Nanobody binding to a Rhizophagus ubiquitin-like domain-containing protein

The surface this binder covers is a patch of strands and loops on a ubiquitin-like domain-containing protein from Rhizophagus. It brings together a hydrophobic stretch near the start of the target sequence, a largely polar loop in the middle, and the end of the chain. The binder is a 113-residue nanobody that reaches the patch with all three of its CDR loops. Structures and binding outcomes alike are predictions drawn from a modeled interface, and none is measured.

Target sequence: MANISLNCLIVLVGDFNDVQCNAVHQTITISTGQHVSDLENAIRARLELEDVPLSLYQIHPGSVQENKIDSGDPISKYYKGQPDAEFFHVTVYSH

Starting binder: QVQLVESGGGLVQPGRSLRLSCAASGYISNINYMAWYRQAPGKQRELVASILSDGYTNYADSVKGRFTISRDNGKNTVYLQMNSLKPEDTAVYYCNVLVTLYWGQGTQVTVSS

Structure prediction before any mutation:
Amino acid sequence: MANISLNCLIVLVGDFNDVQCNAVHQTITISTGQHVSDLENAIRARLELEDVPLSLYQIHPGSVQENKIDSGDPISKYYKGQPDAEFFHVTVYSH
Amino acid sequence: QVQLVESGGGLVQPGRSLRLSCAASGYISNINYMAWYRQAPGKQRELVASILSDGYTNYADSVKGRFTISRDNGKNTVYLQMNSLKPEDTAVYYCNVLVTLYWGQGTQVTVSS
Repeated sequence: MANISLNCLIVLVGDFNDVQCNAVHQTITISTGQHVSDLENAIRARLELEDVPLSLYQIHPGSVQENKIDSGDPISKYYKGQPDAEFFHVTVYSH
Repeated sequence: QVQLVESGGGLVQPGRSLRLSCAASGYISNINYMAWYRQAPGKQRELVASILSDGYTNYADSVKGRFTISRDNGKNTVYLQMNSLKPEDTAVYYCNVLVTLYWGQGTQVTVSS
């Protein structure tokens, strides 16, 4: 397991309508031994939001595909090590 | 790579309607976020409307009740129906997927007497 940093893009729809523009890029450090639910909680803590439902999607450079990330999965299912820090890795929705 | 092709722009009189279309190509499925933005001369690009694959929509206050966003997930195409057009709607309209990451070339909409 390893600590990795994920660049999360907060999509300003639904429950995120009031999030400030300077808060839409959230870099979260998490262990690959943790679960997606831990990533979700870290995002909520950064945005100072409790109890909002989150939907997370994995994205890759050069692709328009957003692949759903399941809250019950380990982080290691989607990330084996540190992804390229120059790109966004996750899109985050709440609606 | 990803290609976005906008169409449907033009010159119209105030009170008239236009319908914009944008087709995304290069991938078959799994596009969640599609949106229209616009940029008028001397102004920052602004969100007009967005739509998610489950049909959830969001609109800028200035267009609510006049504009309708829709999509065809089978064709990876997003539409913007623009009714009751005003001179203030004059802008280049841009198709966007993946939240500001991929943009089309833009289509000009001009509303003028």

Numbering runs sequentially along each chain and follows no antibody scheme. Each trial makes one replacement in the running best, which begins as the starting binder.

Trial 1. Y27L exchanges a CDR1 tyrosine that lies against target S63 and Q65 for leucine. The variant is predicted to bind about as tightly as the running best. L27 keeps no steady contact with the target, and binder N30 stops packing against target Q65, which suggests that these contacts contribute little. The starting binder remains the running best.

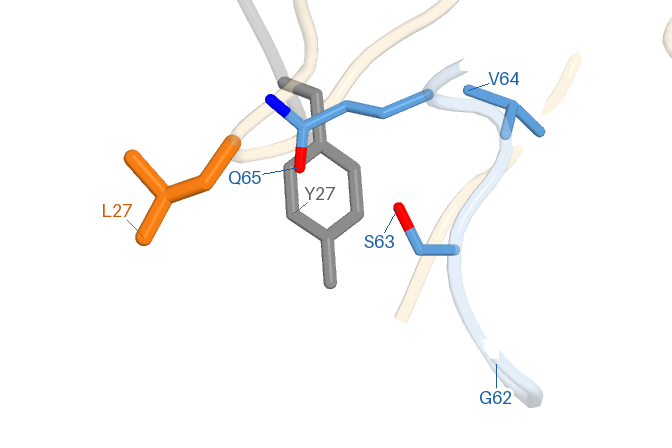
Y27L beside target S63, V64 and Q65, with the old side chain in gray, the new one in orange and target residues in blue. Dashes in these pictures mark polar contacts in a single prediction; the text counts only contacts that most of the models share.

Trial 2. N58M puts methionine at a CDR2 position where asparagine only grazes target L12, V13 and N17. The result is a predicted loss of affinity. The variant has no reliable modeled pose, so its contacts cannot explain the loss, though a long, flexible side chain may fit poorly at this edge of the interface. N58 stays.

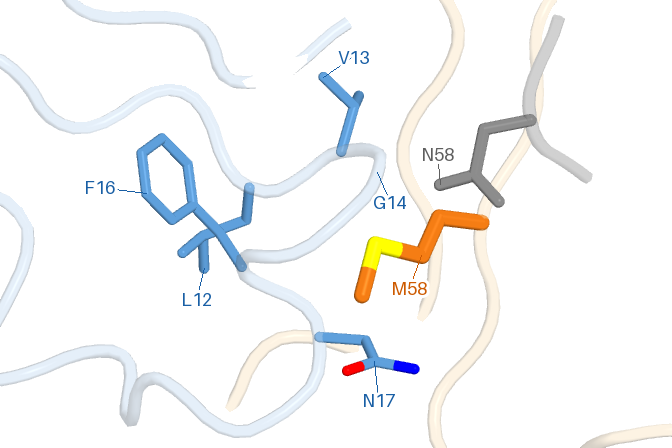
N58M near target L12, V13 and N17.

Trial 3. V99I adds a methyl group to the CDR3 valine that rests on target L9 and V11. Grafting it onto the running best is expected to loosen the grip on the target. No dependable pose emerges, and V99 is kept. Isoleucine is chemically a reasonable partner for these aliphatic residues, so the difficulty may lie in its shape.

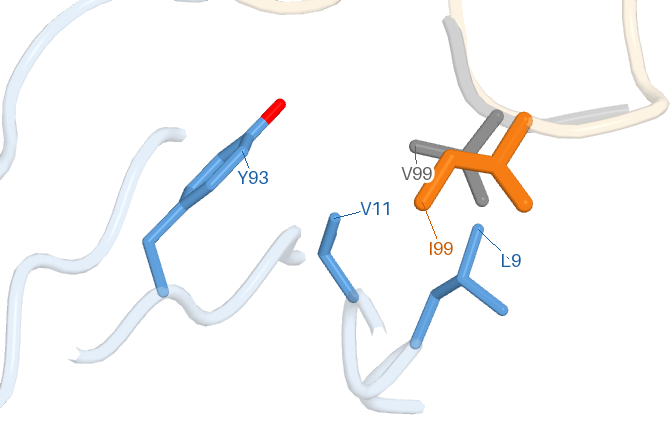
V99I with target L9, V11 and Y93.

Trial 4. S29Y replaces a CDR1 serine that just brushes target Q65. If tyrosine is placed here, predicted binding goes up. Y29 packs against Q65, probably because a broad ring can cover a glutamine side chain that serine scarcely reaches. The gain comes even though binder N30 gives up its packing on Q65, and binder Y56 loses both its contact with target V13 and its hydrogen bond to the target G14 backbone. S29Y joins the running best.

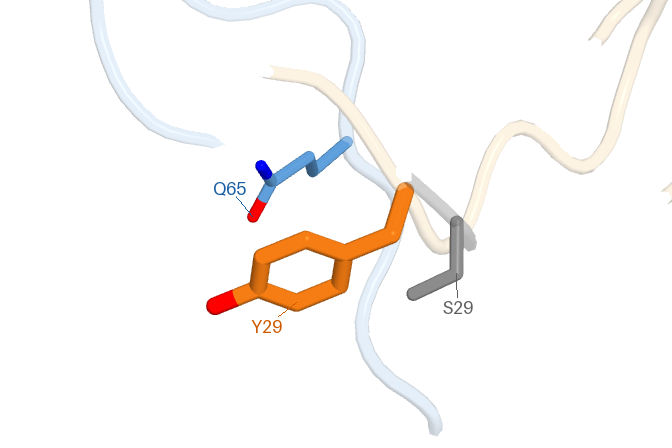
S29Y next to target Q65.

Trial 5. D54N turns the CDR2 aspartate that hydrogen-bonds to target H95 into its neutral amide. The takeaway is that predicted binding deteriorates, and D54 stays. The variant cannot be placed on the target with confidence. Since asparagine is nearly the same size, the missing charge is a plausible cause: H95 ends the target sequence shown, and a carboxylate is a strong acceptor for a histidine N–H.

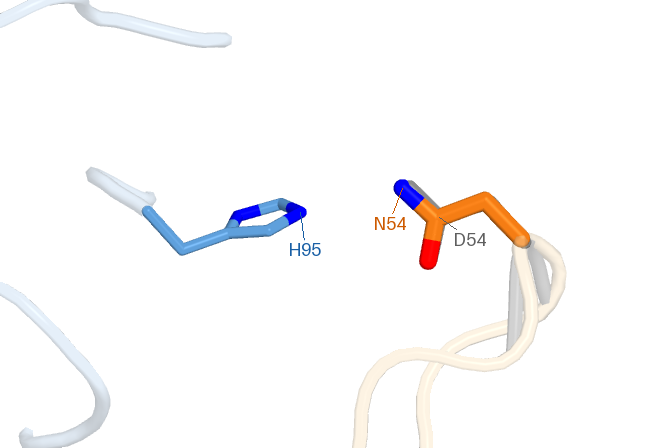
D54N, laid onto the earlier design's pose, beside target H95.

Trial 6. D54S gives the same partner of target H95 a short hydroxyl side chain. Binding-wise, the variant is predicted to be impaired, and it is set aside. Its pose is also uncertain. Serine can form hydrogen bonds, but it has neither the reach nor the charge of aspartate, so polarity alone seems insufficient here.

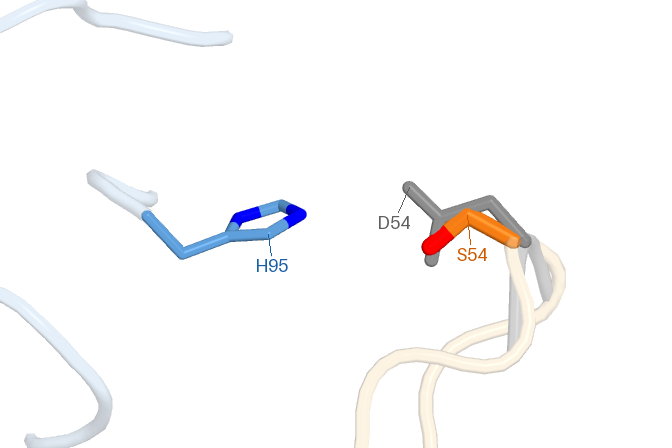
D54S, laid onto the earlier design's pose, beside target H95.

Trial 7. Y33R replaces a CDR1 tyrosine that packs against target V11 and Y93 while its backbone hydrogen-bonds to target E66. The variant is predicted to bind far more loosely than the running best, with no trustworthy pose. Although arginine could in principle pair with E66, the side chain here faces valine and an aromatic ring, which probably suit a flat ring better than a flexible, charged group. Y33 is retained.

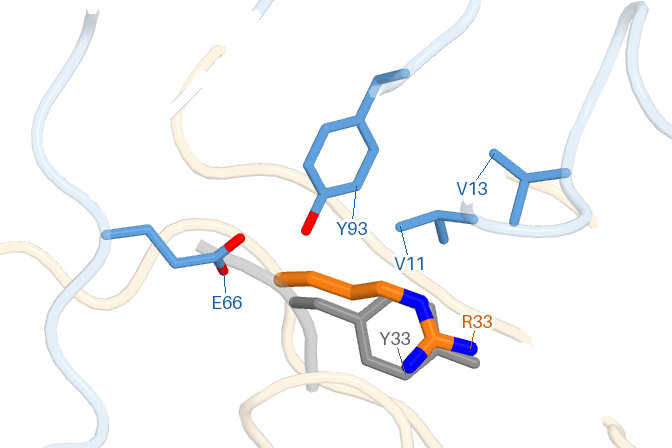
Y33R among target V11, V13, E66 and Y93.

Trial 8. N32D introduces a negative charge in CDR1, where asparagine sits against target Y57, E66 and Y93 and makes a backbone hydrogen bond to E66. This brings a large predicted loss of affinity, and the replacement is dropped. The model settles on no convincing pose. A carboxylate here would likely be repelled by E66 and partly cut off from water by the two tyrosines.

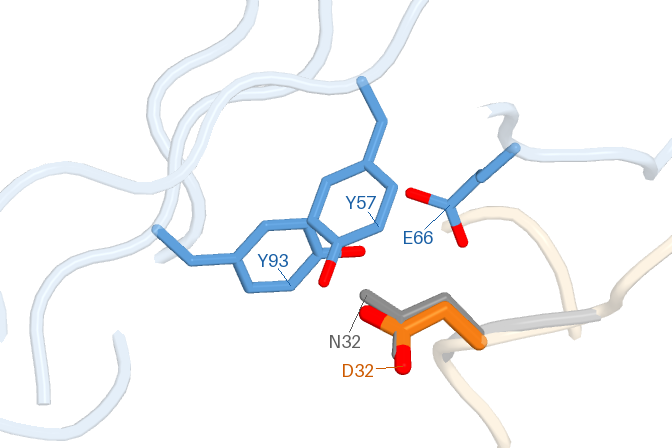
N32D, laid onto the earlier design's pose, with target Y57, E66 and Y93.

Trial 9. I28F swaps a CDR1 isoleucine that leans on target V64 for phenylalanine. Adding it to the running best is expected to weaken the hold on the target, so I28 remains. With no reliable pose the cause is unclear. Both side chains are hydrophobic, but the rigid ring may be too bulky for the space beside V64.

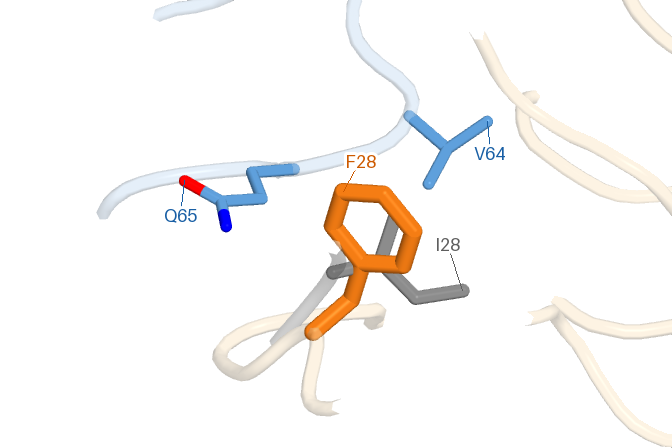
I28F near target V64 and Q65.

Trial 10. L52A trims a CDR2 leucine that packs against target Y93 to a single methyl group. If this replacement is applied, predicted binding goes down sharply. The variant finds no well-defined pose. Alanine is probably too short to reach the Y93 ring, leaving a gap where leucine supplies hydrophobic contact. L52 stays.

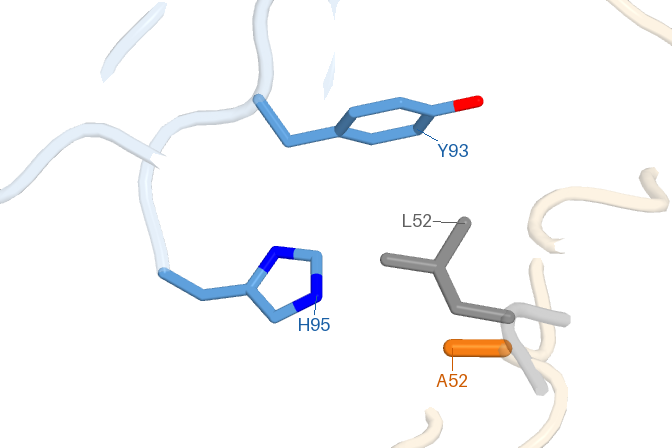
L52A with target Y93 and H95.

Trial 11. V99P places proline in CDR3, at the valine that contacts target L9 and V11. The upshot is poorer predicted binding, and the running best is unchanged. The pose is again in doubt. Proline restricts the backbone and removes its N–H, which could distort this short loop without extending its reach toward the target.

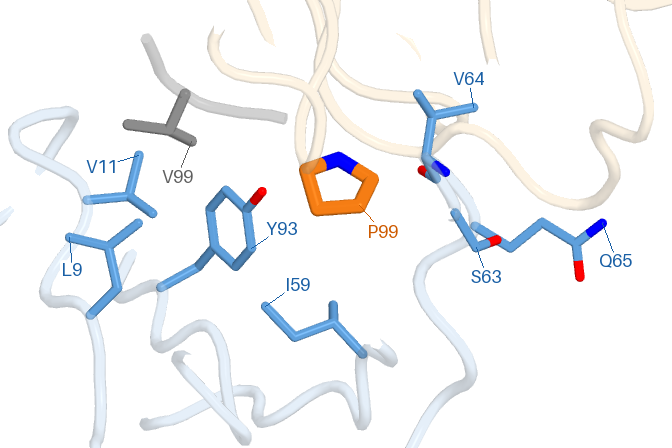
V99P, laid onto the earlier design's pose, with target L9, V11, I59, V64 and Y93.

Trial 12. N32V puts a small, branched hydrophobic residue in place of the CDR1 asparagine that meets target Y57, E66 and Y93. In binding terms, the variant is predicted to be improved. V32 touches the same residues and keeps the backbone hydrogen bond to E66, so new partners do not account for the gain. Valine is probably easier to bury against two aromatic rings than an amide, a reading that also fits the large loss with aspartate. N32V is carried forward.

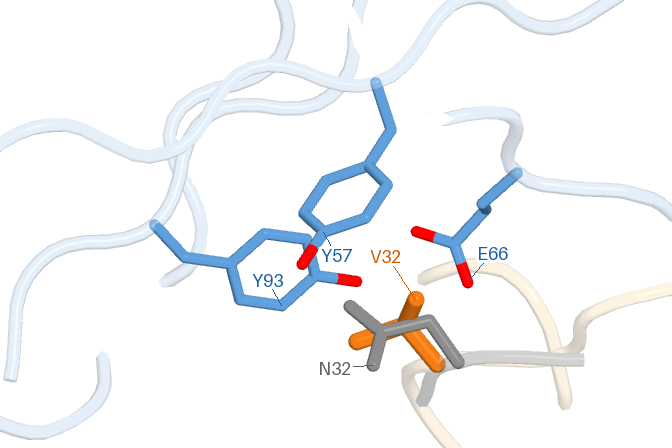
N32V against target Y57, E66 and Y93.

Trial 13. Y102N replaces a CDR3 tyrosine that, in the running best, packs against target V64 and hydrogen-bonds to the target S63 backbone. The variant is predicted to be a much looser binder, and no credible pose is found. Asparagine is likely too short to make the same hydrogen bond and too polar to cover V64 well. Y102 is kept.

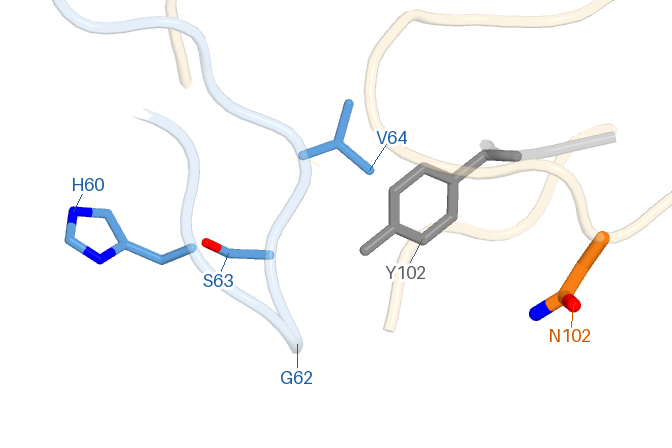
Y102N, laid onto the earlier design's pose, beside target G62, S63 and V64.

Trial 14. L98G removes the side chain of a CDR3 leucine that contacts target I59, V64 and E66. Predicted affinity shows a large loss, so L98 stays. G98 only skims V64 and E66. Binder V99 picks up target T91, but binder Y29 and V32 lose their backbone hydrogen bonds to target V64 and E66 respectively, and binder L52 comes away from target H95. The leucine therefore appears both to fill a hydrophobic space and to help seat the other loops.

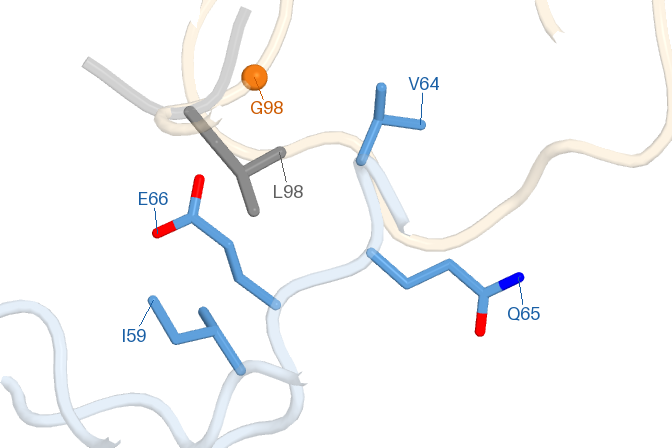
L98G with target I59, V64 and E66.

Trial 15. D54L substitutes leucine for the CDR2 aspartate that hydrogen-bonds to target H95. Grafted onto the running best, it is expected to loosen the grip greatly, and it is not kept. There is no reliable pose to inspect. Leucine has neither a charge nor a hydrogen-bonding group, which may be why it fares worse than asparagine or serine.

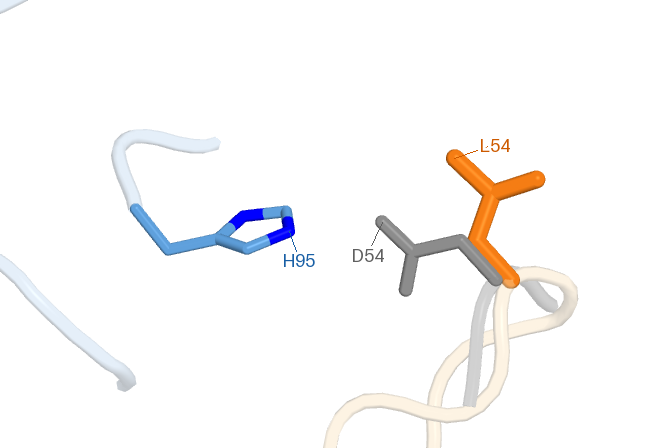
D54L, laid onto the earlier design's pose, beside target H95.

Trial 16. Y102M tries methionine in place of the CDR3 tyrosine that covers target V64 and bonds to the target S63 backbone. With this replacement, predicted binding falls. M102 still packs against V64, but the S63 hydrogen bond is gone, as is the backbone hydrogen bond between binder Y29 and target V64. The loss is milder than with asparagine, suggesting that hydrophobic packing does part of tyrosine's job and the hydroxyl adds to it. Y102 remains.

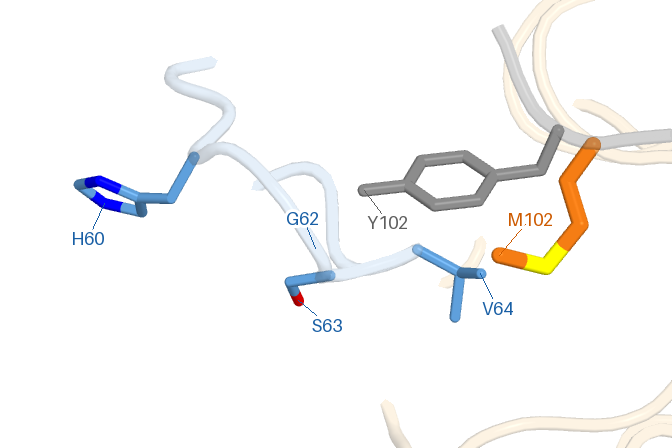
Y102M beside target G62, S63 and V64.

Trial 17. N58T places threonine at the CDR2 position where asparagine lightly touches target L12, V13 and N17. The takeaway is that predicted binding improves. T58 merely grazes V13, so the contacts do not explain the gain. Together with the methionine result, it hints that a compact side chain suits this position, perhaps because branched threonine steadies the binder's own framework nearby. N58T enters the running best.

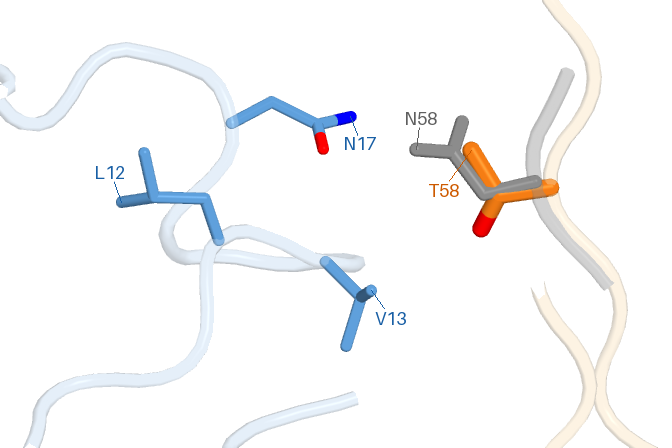
N58T near target L12, V13 and N17.

Trial 18. V99Y brings an aromatic ring to the CDR3 position where valine packs against target L9 and V11. Binding-wise, the variant is predicted to be greatly improved. Y99 keeps both contacts and extends to target L12. Binder Y102 gains a hydrogen bond to the target G62 backbone, while binder Y27 and Y29 lose backbone hydrogen bonds to target V64. The long, flat side chain probably covers this hydrophobic stretch in a way that valine, isoleucine and proline cannot. V99Y is carried forward.

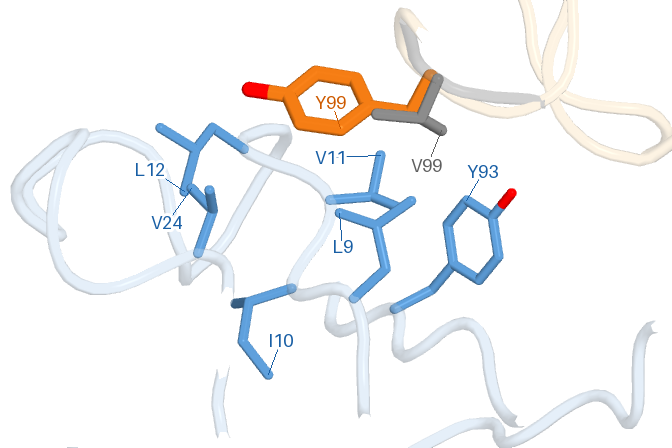
V99Y against target L9, V11 and L12, with I10, V24 and Y93 also drawn.

The best design overall combines S29Y, N32V, N58T and V99Y. Its interface is modeled with confidence, and it is predicted to bind far better than the starting binder.

Final binder: QVQLVESGGGLVQPGRSLRLSCAASGYIYNIVYMAWYRQAPGKQRELVASILSDGYTTYADSVKGRFTISRDNGKNTVYLQMNSLKPEDTAVYYCNVLYTLYWGQGTQVTVSS

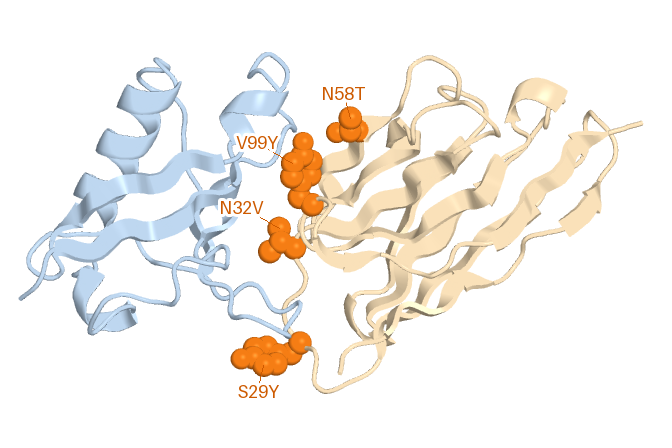
The whole final complex, with the target in pale blue, the binder in pale orange and the side chains that differ from the start as orange spheres.

On this target, the predictions favor broad hydrophobic coverage supported by a few specific hydrogen bonds. Target L9, V11 and L12 are best served by tyrosine at binder position 99. Around target Y93, the preferred binder residues are a small hydrophobic valine at 32, an aromatic ring at 33 and a full-length leucine at 52. The target loop from I59 to E66 favors leucine at binder position 98, isoleucine at 28, tyrosine at 29 against Q65, and tyrosine at 102, where it both packs and hydrogen-bonds to the loop's backbone. Target H95 favors aspartate at binder position 54. Toward the edges, binder position 58 does best with threonine, and 27 tolerates leucine.

The predictions argue against aspartate at binder position 32 or arginine at 33, against cutting back the side chains at 52, 98 or 102, and against giving up the carboxylate at 54. They also disfavor proline at 99 and hydrophobic bulk added without regard to shape, as with phenylalanine at 28, methionine at 58 or isoleucine at 99.